Side-chain changes in an antibody Fv modelled against KhpA

The target was KhpA, an RNA-binding protein from Acidobacteriota, possibly represented here by a single domain. The site combined a helical patch around Lys41, Arg43 and Ile47 with an acidic loop running from Asp78 to Pro82. In the starting design, VL covered the patch and VH held the loop. All structures and effects on binding came from computational prediction, and none was measured.

Target sequence: MNFEAFVTDVLTPVLDHPEALRVEVKGEGRKMDVLIFAEPKDRGRIIGKGGRMISSLRTLAKAAGEKAGLNVSLELYDGDEPRER

Starting design: VH: DVQLQESGPSLVKPSQTLSLTCSVTGDSKKVKALSWIRKFPGNRLEYMGYVTKKGSTLYNPSLKSRISITRDTSKNQYYLDLNSVTTEDTATYYCANYNLIYWGQGTLVTVSA VL: DIVLTQSPATLSVTPGNSVSLSCRASQSVDVELHWYQQKSHESPRLLIKFALLLQSGIPSRFSGSGSGTDFTLSINSVETEDFGMYFCQQSDDDLYTFGGGTKLEIK

Structure prediction before any mutation:
């Protein structure tokens, strides 16, 4: 599965700023990390009510990864540096 | 895999400058900006500000005339200077990364004559 | 400044029971609300980011909910290691602020 394309296709219709959406996929052995970057004001939409959106994305990614023998994690980028103003 | 540790004096006299160092070891690339936070007696936490590796800062306005946060990128060290302290500056001082995931152990600084 | 008001100030609970801790913001912070635990003589420990995202290594009995101004941290079946202080923190503004804390103590 192309996780970048999958996440992009799911999220683009629901974000206010889909032009800021970036998906990084990084593999190391059996581990694959999918990291979602988005406009901060769109974080709530990616998480979804009760966390249902991000939970569903994680579930689908994990299931697809298991079929390929991969341990997939999917996370929202947590902003580890200040934005330039 | 990243460690932060505060160091400096535990006792400072009123009107002096409180100076602390935060040393970052291990996977230092995980610390792209360094924050200072303090916890007063009574468990109130106050965000003091940050400095980036490029030297950009943000200071809590309540401290702006007294605070300076600097860094030495070659040493992976970050510094807090707080001028003209009073007993109200007695607190446990912590350094942490920007999004407050990695914290130092904290150091108690008492301001007393 | 964005003021975060935590309630109750102290919560006494018998281990095995469940609890909920409240954090209310003076203005909307969207989902930019995070929860920390701090035990005596320790540094704060991040539990939950963005209102409801459980951090790696945190037991699943912890959960978060809310958005905007009203947020809740829930602990299902409190264990003895859970006693201590709990703080909320907002990052909607670059000047982070913290709530006043809730002390979770044994009944």
């Amino acid at each position: 599965m192309n996780f970048e394309a999958f996440v992009t296709d799911v999220l683009t219709p629901v974000l206010d700023h889909p032009e800021a959406l970036r998906v990084e996929v990084k593999g190391e052995g059996r581990k694959m990390d999918v990291l979602i970057f988005a406009e901060p004001k769109d974080r709530g939409r990616i998480i979804g009510k009760g966390g249902r959106m991000i939970s569903s994305l994680r579930t689908l990614a994990k299931a697809a990864g298991e079929k390929a023998g991969l341990n997939v994690s999917l996370e929202l980028y947590d902003g580890d540096e200040p934005r330039e103003r | 895999d990243v460690q932060l540790q505060e160091s400096g004096p535990s006792l400072v006299k009123p009107s002096q400058t409180l100076s602390l160092t935060c040393s970052v070891t291990g996977d230092s690339k995980k610390v792209k900006a360094l924050s200072w936070i303090r916890k007063f007696p009574g468990n109130r936490l106050e965000y003091m500000g940050y400095v980036t590796k490029k030297g950009s800062t943000l200071y809590n306005p309540s401290l702006k005339s007294r605070i300076s946060i600097t860094r030495d990128t070659s040493k992976n060290q970050y510094y807090l200077d707080l001028n003209s302290v009073t007993t109200e500056d007695t607190a446990t001082y912590y350094c942490a990364n920007y999004n407050l995931i990695y914290w130092g152990q904290g150091t108690l600084v008492t301001v007393s004559a | 400044d964005i003021v975060l008001t935590q309630s109750p100030a102290t919560l006494s609970v018998t281990p095995g029971n469940s609890v909920s801790l409240s954090c209310r913001a003076s203005q909307s912070v969207d989902v930019e609300l995070h929860w920390y635990q701090q035990k005596s003589h320790e540094s704060p420990r991040l539990l939950i980011k963005f209102a409801l995202l459980l951090q790696s290594g945190i037991p699943s009995r912890f959960s978060g909910s809310g958005s905007g101004t009203d947020f809740t941290l829930s602990i299902n079946s409190v264990e003895t290691e859970d006693f201590g202080m709990y703080f909320c923190q907002q990052s909607d503004d670059d000047l982070y602020t913290f709530g006043g804390g809730t002390k979770l103590e044994i009944k």

Numbering is sequential along each chain. Antibody residues are marked VH or VL, and unmarked residues belong to the target.

The first mutant changed VH Ile101 to Lys in CDR-H3, where the isoleucine only grazed Asp78. This was predicted to improve binding, and it was kept. The lysine also barely reached Asp78, so the contacts did not explain the gain, although a positive charge may suit the acidic loop from a distance.

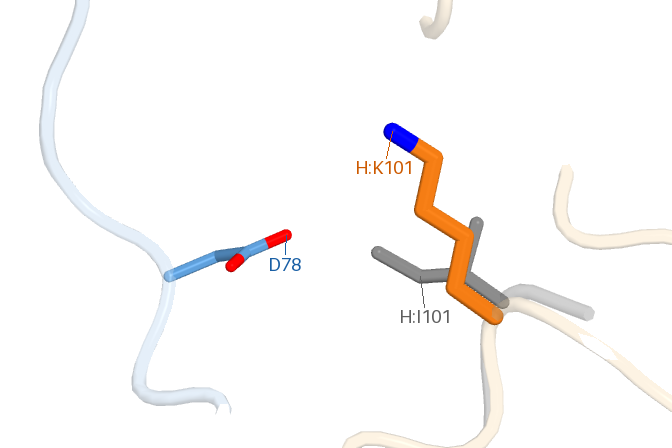
VH Ile101 to Lys beside Asp78, with the old side chain gray, the new one orange and target residues blue. Each close-up shows one of several predicted models, with close polar atoms joined by dashes; the text goes by what most predictions agree on, which may be fewer bonds.

Next came VH Lys32 to Gly (CDR-H1) and VL Glu32 to Met (CDR-L1). The lysine had packed against Asp80 and Glu81 and formed a salt bridge with Asp80, while the glutamate had paired with Arg43. The pair was predicted to impair binding severely and was discarded. No reliable pose emerged, plausibly because both chains had lost a complementary charge.

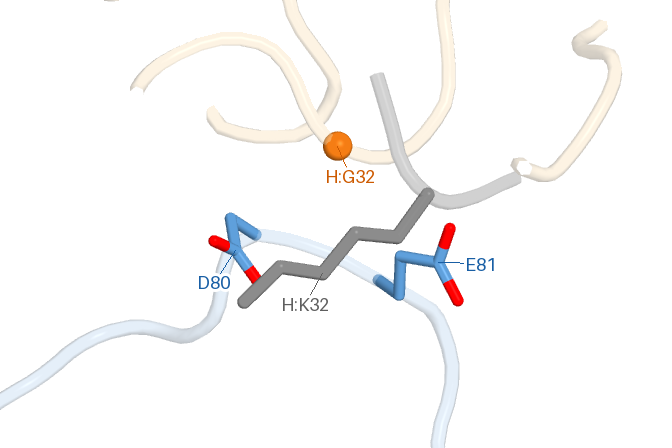
VH Lys32 to Gly, with Asp80 and Glu81.

VL Asp30 to Lys (CDR-L1) was combined with VL Leu52 to Phe (CDR-L2). The aspartate had bridged to Lys41, and the leucine had rested on Ile47 and Gly50. A large predicted impairment of binding ruled this mutant out. The phenylalanine retained the leucine's contacts, but Lys41 lost its salt bridges to both VL Asp30 and VL Asp92, suggesting repulsion by the new lysine.

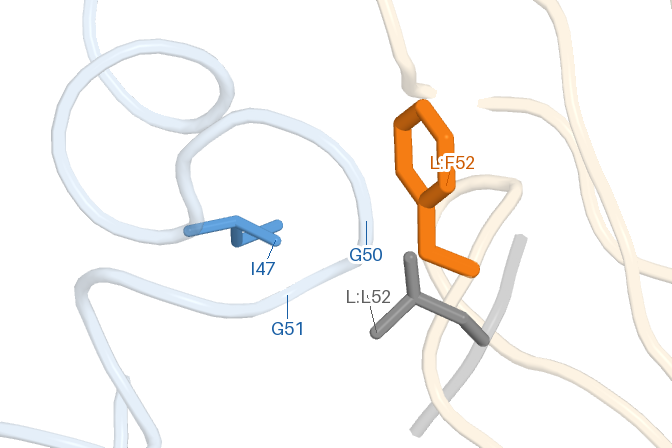
VL Leu52 to Phe, with Ile47, Gly50 and Gly51.

Another mutant carried VL Val31 to Ile, VL Glu32 to Tyr, VL Leu52 to Thr and VL Leu53 to Val. These CDR-L1 and CDR-L2 residues had covered Arg43, Gly44, Ile47 and Gly50, with VL Leu53 also brushing Ile54. Binding was predicted to be greatly impaired, and none was retained. The complex could not be placed with confidence; losing the Arg43 salt bridge and reshaping the nonpolar contacts could both have contributed.

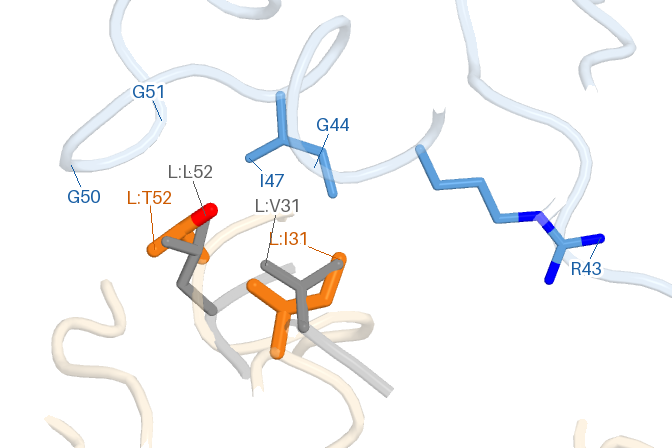
VL Val31 to Ile and VL Leu52 to Thr, with Arg43, Gly44, Ile47 and Gly50.

VH Thr52 to His altered a CDR-H2 residue that lay against Pro82. Predicted binding was essentially unchanged, so threonine stayed. The histidine still met Pro82 and added packing and a hydrogen bond with Glu81, which perhaps only repaid the cost of displacing water.

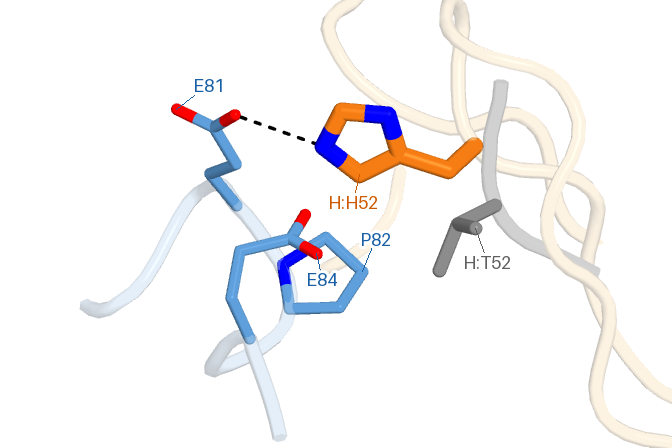
VH Thr52 to His, with Glu81, Pro82 and Glu84.

VH Tyr98 to Ala (CDR-H3) was paired with VL Leu52 to Lys. The tyrosine had lain along Asp80, Glu81 and Pro82, and the leucine against Ile47 and Gly50. These changes were predicted to impair binding sharply and were dropped. No dependable pose remained, possibly reflecting the missing ring, a charge beside nonpolar Ile47, or both.

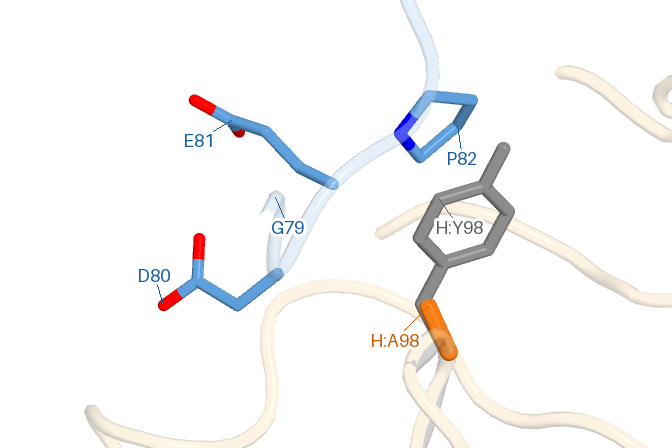
VH Tyr98 to Ala, laid onto the earlier design's pose, with Asp80, Glu81 and Pro82.

VH Ser28 to Thr (CDR-H1) and VL Tyr96 to Phe (CDR-L3) involved residues with no persistent target contact. They had no appreciable predicted effect on binding and were not adopted. Neither conservative replacement engaged the target, although VH Asn99 picked up packing against Gly79.

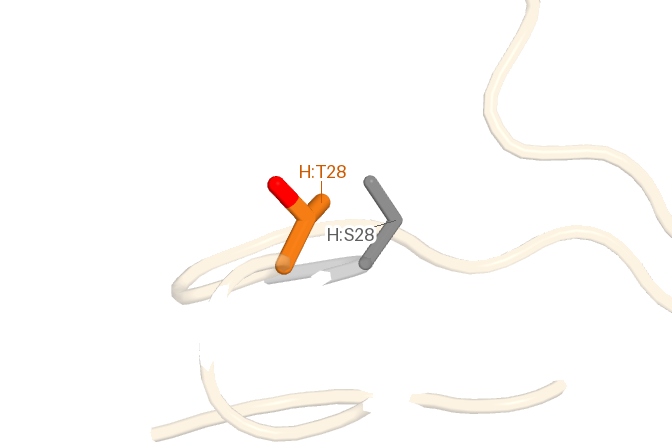
VH Ser28 to Thr, with no target residue near enough to draw.

VH Tyr98 to Lys was tried with VL Phe50 to Leu (CDR-L2). The tyrosine had spanned Asp80 to Pro82, and the phenylalanine had contacted Arg43, Ile47, Leu76 and Asp78. The mutant was predicted to impair binding substantially and was set aside. The lysine lost Glu81, and the leucine lost Leu76 and Asp78. Backbone hydrogen bonds formed with Asp80, but its salt bridge to VH Lys32 disappeared. Broad rings may support this loop better than aliphatic chains.

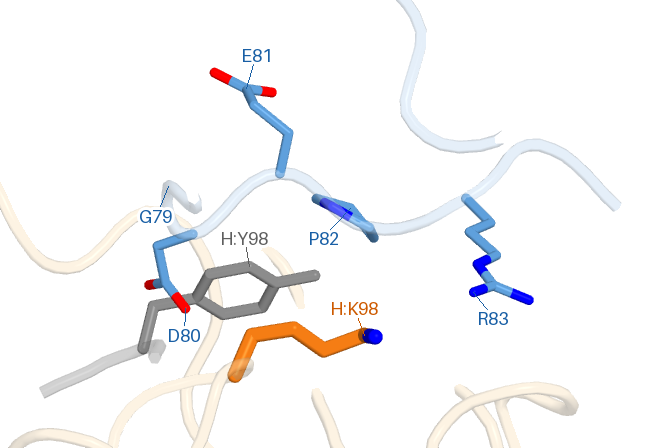
VH Tyr98 to Lys, with Gly79 through Arg83.

The following mutant combined VH Tyr50 to Leu (CDR-H2), VH Tyr98 to Ile, VH Asn99 to His (CDR-H3) and VL Lys49 to Tyr (framework). Both tyrosines had packed on Pro82, the asparagine had hydrogen-bonded to Asp78, and the lysine had grazed Asp78. Predicted binding was badly impaired, and the set was rejected. The pose became uncertain, perhaps because so many supports of the acidic loop changed together.

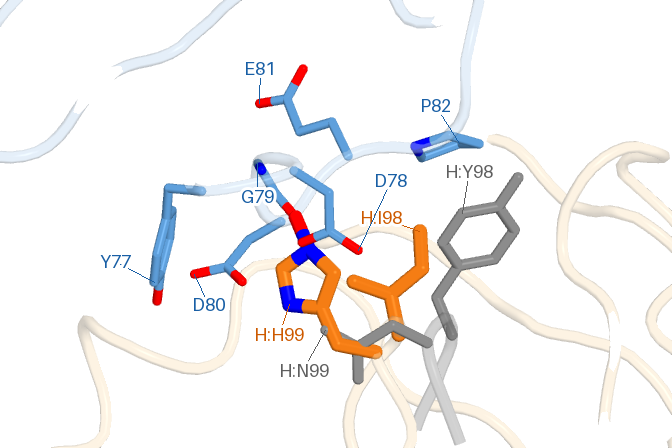
VH Asn99 to His and VH Tyr98 to Ile, with Tyr77 through Pro82.

VH Lys32 to Arg accompanied VL Asp30 to Ala, VL Val31 to Ser and VL Leu53 to Phe. The original residues had, respectively, bridged to Asp80, bridged to Lys41, packed on Arg43 and Gly44, and skimmed Ile47 and Ile54. This combination was predicted to impair binding heavily and went no further. It gave no trustworthy pose. Arginine preserved the charge, so the lost CDR-L1 contacts were plausible causes, though no change was isolated.

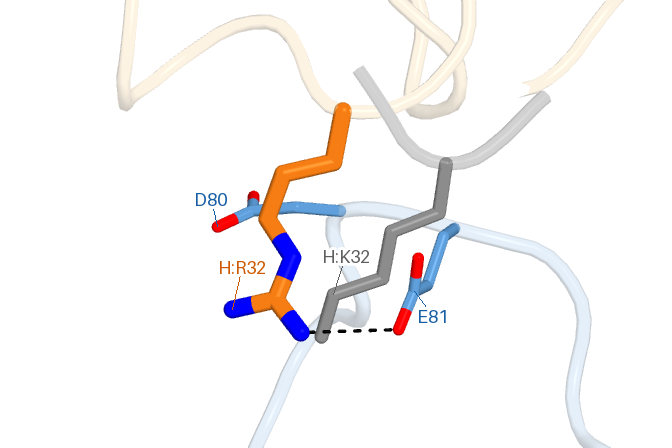
VH Lys32 to Arg, with Asp80 and Glu81.

VH Tyr50 to Phe and VH Ser56 to Arg (CDR-H2) were introduced with VL Gln55 to Glu (CDR-L2) and VL Leu95 to Pro (CDR-L3). Only the tyrosine had touched the target consistently, at Pro82. The mutant was predicted to improve binding and became the best design so far. The phenylalanine kept Pro82, and the arginine hydrogen-bonded to the Arg83 backbone, while VL Phe50 lost Ile47 and Leu76. Neither new VL residue made lasting contact. The arginine's reach may have helped, but the gain belonged to the set.

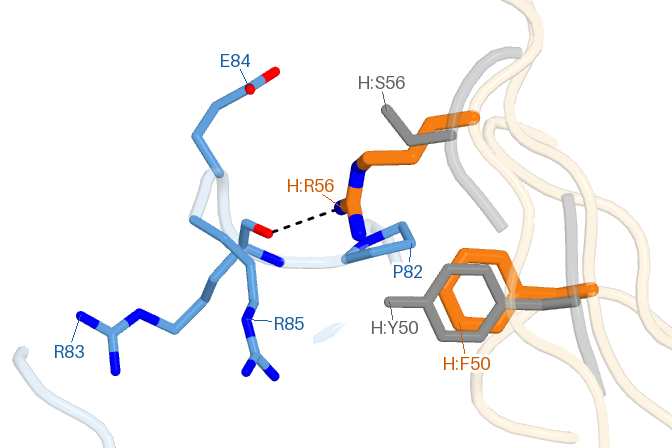
VH Ser56 to Arg and VH Tyr50 to Phe, with Pro82 through Arg85.

On that background, VH Leu58 to Phe (CDR-H2) and VL Tyr96 to Trp replaced residues lacking steady target contacts. Binding was predicted to improve, and both were carried forward. Neither new ring settled against the target, so direct contacts offered no explanation; firmer packing within the Fv was one possibility.

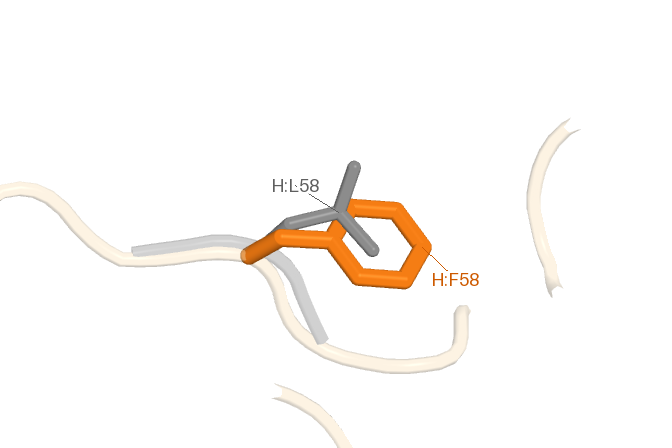
VH Leu58 to Phe, with no target residue near enough to draw.

VH Arg56 to Gly was then paired with VL Phe50 to Tyr. Besides bonding to Arg83, the arginine had packed on Pro82 and, despite their like charges, Arg85. The phenylalanine had lain against Arg43 and Asp78. A large impairment of binding was predicted, and both changes were discarded. The glycine made no stable contact, and VL Leu52 left Gly50. These losses may have outweighed the tyrosine's hydrogen bond to the Asp78 backbone and a new salt bridge between VL Lys49 and Asp78.

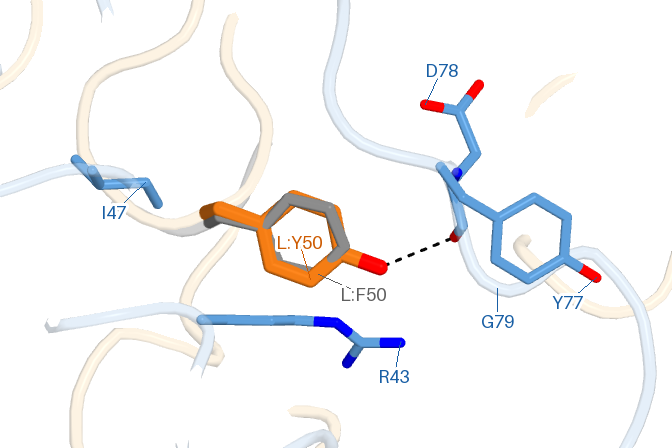
VL Phe50 to Tyr, with Arg43, Ile47 and Asp78.

A further mutant contained VH Lys32 to Asn, VH Arg56 to Asn, VH Asn99 to Thr and VL Leu52 to Phe. The VH residues had held Asp80 by a salt bridge and the Arg83 and Asp78 backbones by hydrogen bonds, while the leucine had touched Gly50. It was predicted to impair binding markedly and was not pursued. No convincing pose was found, perhaps because the loop lost several polar anchors at once.

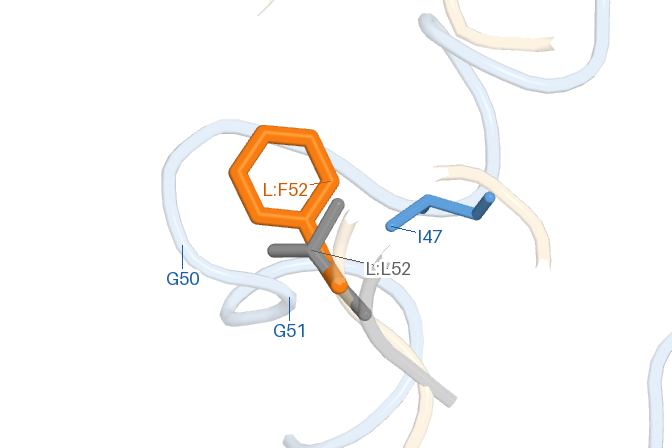
VL Leu52 to Phe, with Ile47, Gly50 and Gly51.

VL Leu53 to Tyr altered a side chain resting on Ile47. Alone, this change was predicted to impair binding strongly, so leucine remained. The tyrosine left Ile47 and hydrogen-bonded to Arg58 and Glu75, while VL Asp30 lost Lys41 and VL Leu52 lost Gly50. The larger, more polar side chain probably shifted VL away from its existing contacts.

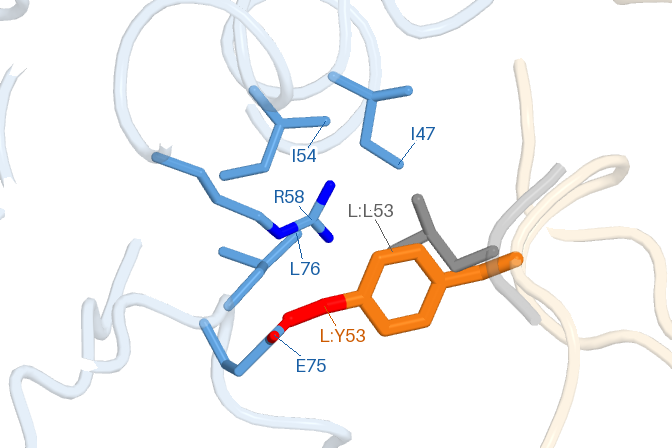
VL Leu53 to Tyr, with Ile47, Ile54, Arg58 and Glu75.

VH Asn99 to Tyr was combined with VL Phe50 to Tyr. The asparagine had bonded to the Asp78 backbone and packed on Gly79 and Asp80, and the phenylalanine had contacted Arg43 and Asp78. Predicted binding was severely impaired, and neither was kept. VH Tyr99 hydrogen-bonded to Arg43, while VL Tyr50 traded Asp78 for Ile47. The salt bridges from VH Lys32 to Asp80 and VL Asp30 to Lys41 both broke, suggesting that the added bulk rearranged the interface.

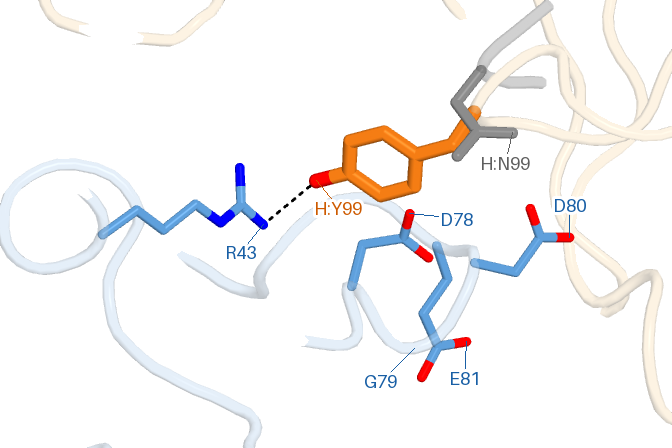
VH Asn99 to Tyr, with Arg43 and Asp78 through Glu81.

VH Tyr98 to Phe and VL Phe50 to Glu altered the rings lying along Asp80 to Pro82 and against Arg43 and Asp78, respectively. Together they were predicted to impair binding greatly and were rejected. The pose was unresolved. Placing glutamate beside Asp78 was a likely liability, although the lost tyrosine hydroxyl may also have mattered.

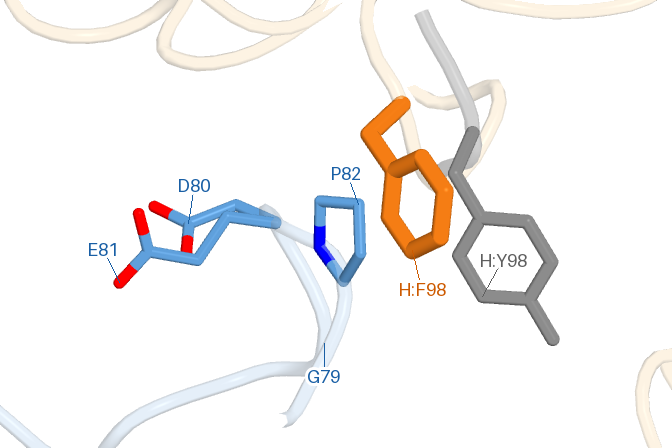
VH Tyr98 to Phe, with Gly79 through Pro82.

The best design overall carried VH Tyr50 to Phe, VH Ser56 to Arg, VH Leu58 to Phe, VH Ile101 to Lys, VL Gln55 to Glu, VL Leu95 to Pro and VL Tyr96 to Trp. Its modelled interface was confident, and it was predicted to bind far better than the starting design.

Final design: VH: DVQLQESGPSLVKPSQTLSLTCSVTGDSKKVKALSWIRKFPGNRLEYMGFVTKKGRTFYNPSLKSRISITRDTSKNQYYLDLNSVTTEDTATYYCANYNLKYWGQGTLVTVSA VL: DIVLTQSPATLSVTPGNSVSLSCRASQSVDVELHWYQQKSHESPRLLIKFALLLESGIPSRFSGSGSGTDFTLSINSVETEDFGMYFCQQSDDDPWTFGGGTKLEIK

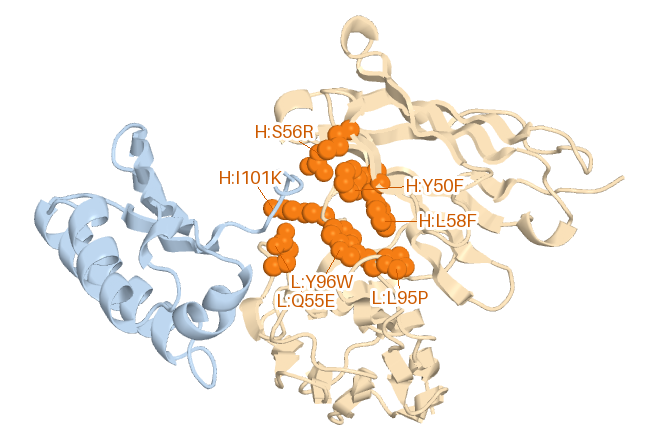
The final complex, with the target pale blue, the Fv pale orange and side chains that differ from the start as orange spheres.

The predictions favored a binder matched to both faces of the site, although most positions were changed only in groups. On the acidic loop, this meant a positive VH Lys32 at Asp80, a compact polar VH Asn99 at the Asp78 backbone, aromatic VH Tyr98 and VH Phe50 against Pro82, and a long VH Arg56 reaching the Arg83 backbone. On the helical patch, it meant acidic VL Asp30 and VL Glu32 opposite Lys41 and Arg43, VL Phe50 against Arg43 and Asp78, and modest aliphatic side chains at VL positions 31, 52 and 53. Gains came at the margins with these anchors left in place, including lysine at VH position 101 and the pair of larger rings at VH position 58 and VL position 96. The predictions disfavored removing or reversing paired charges, stripping rings from the loop, and adding bulk that won new hydrogen bonds at the expense of established salt bridges and packing.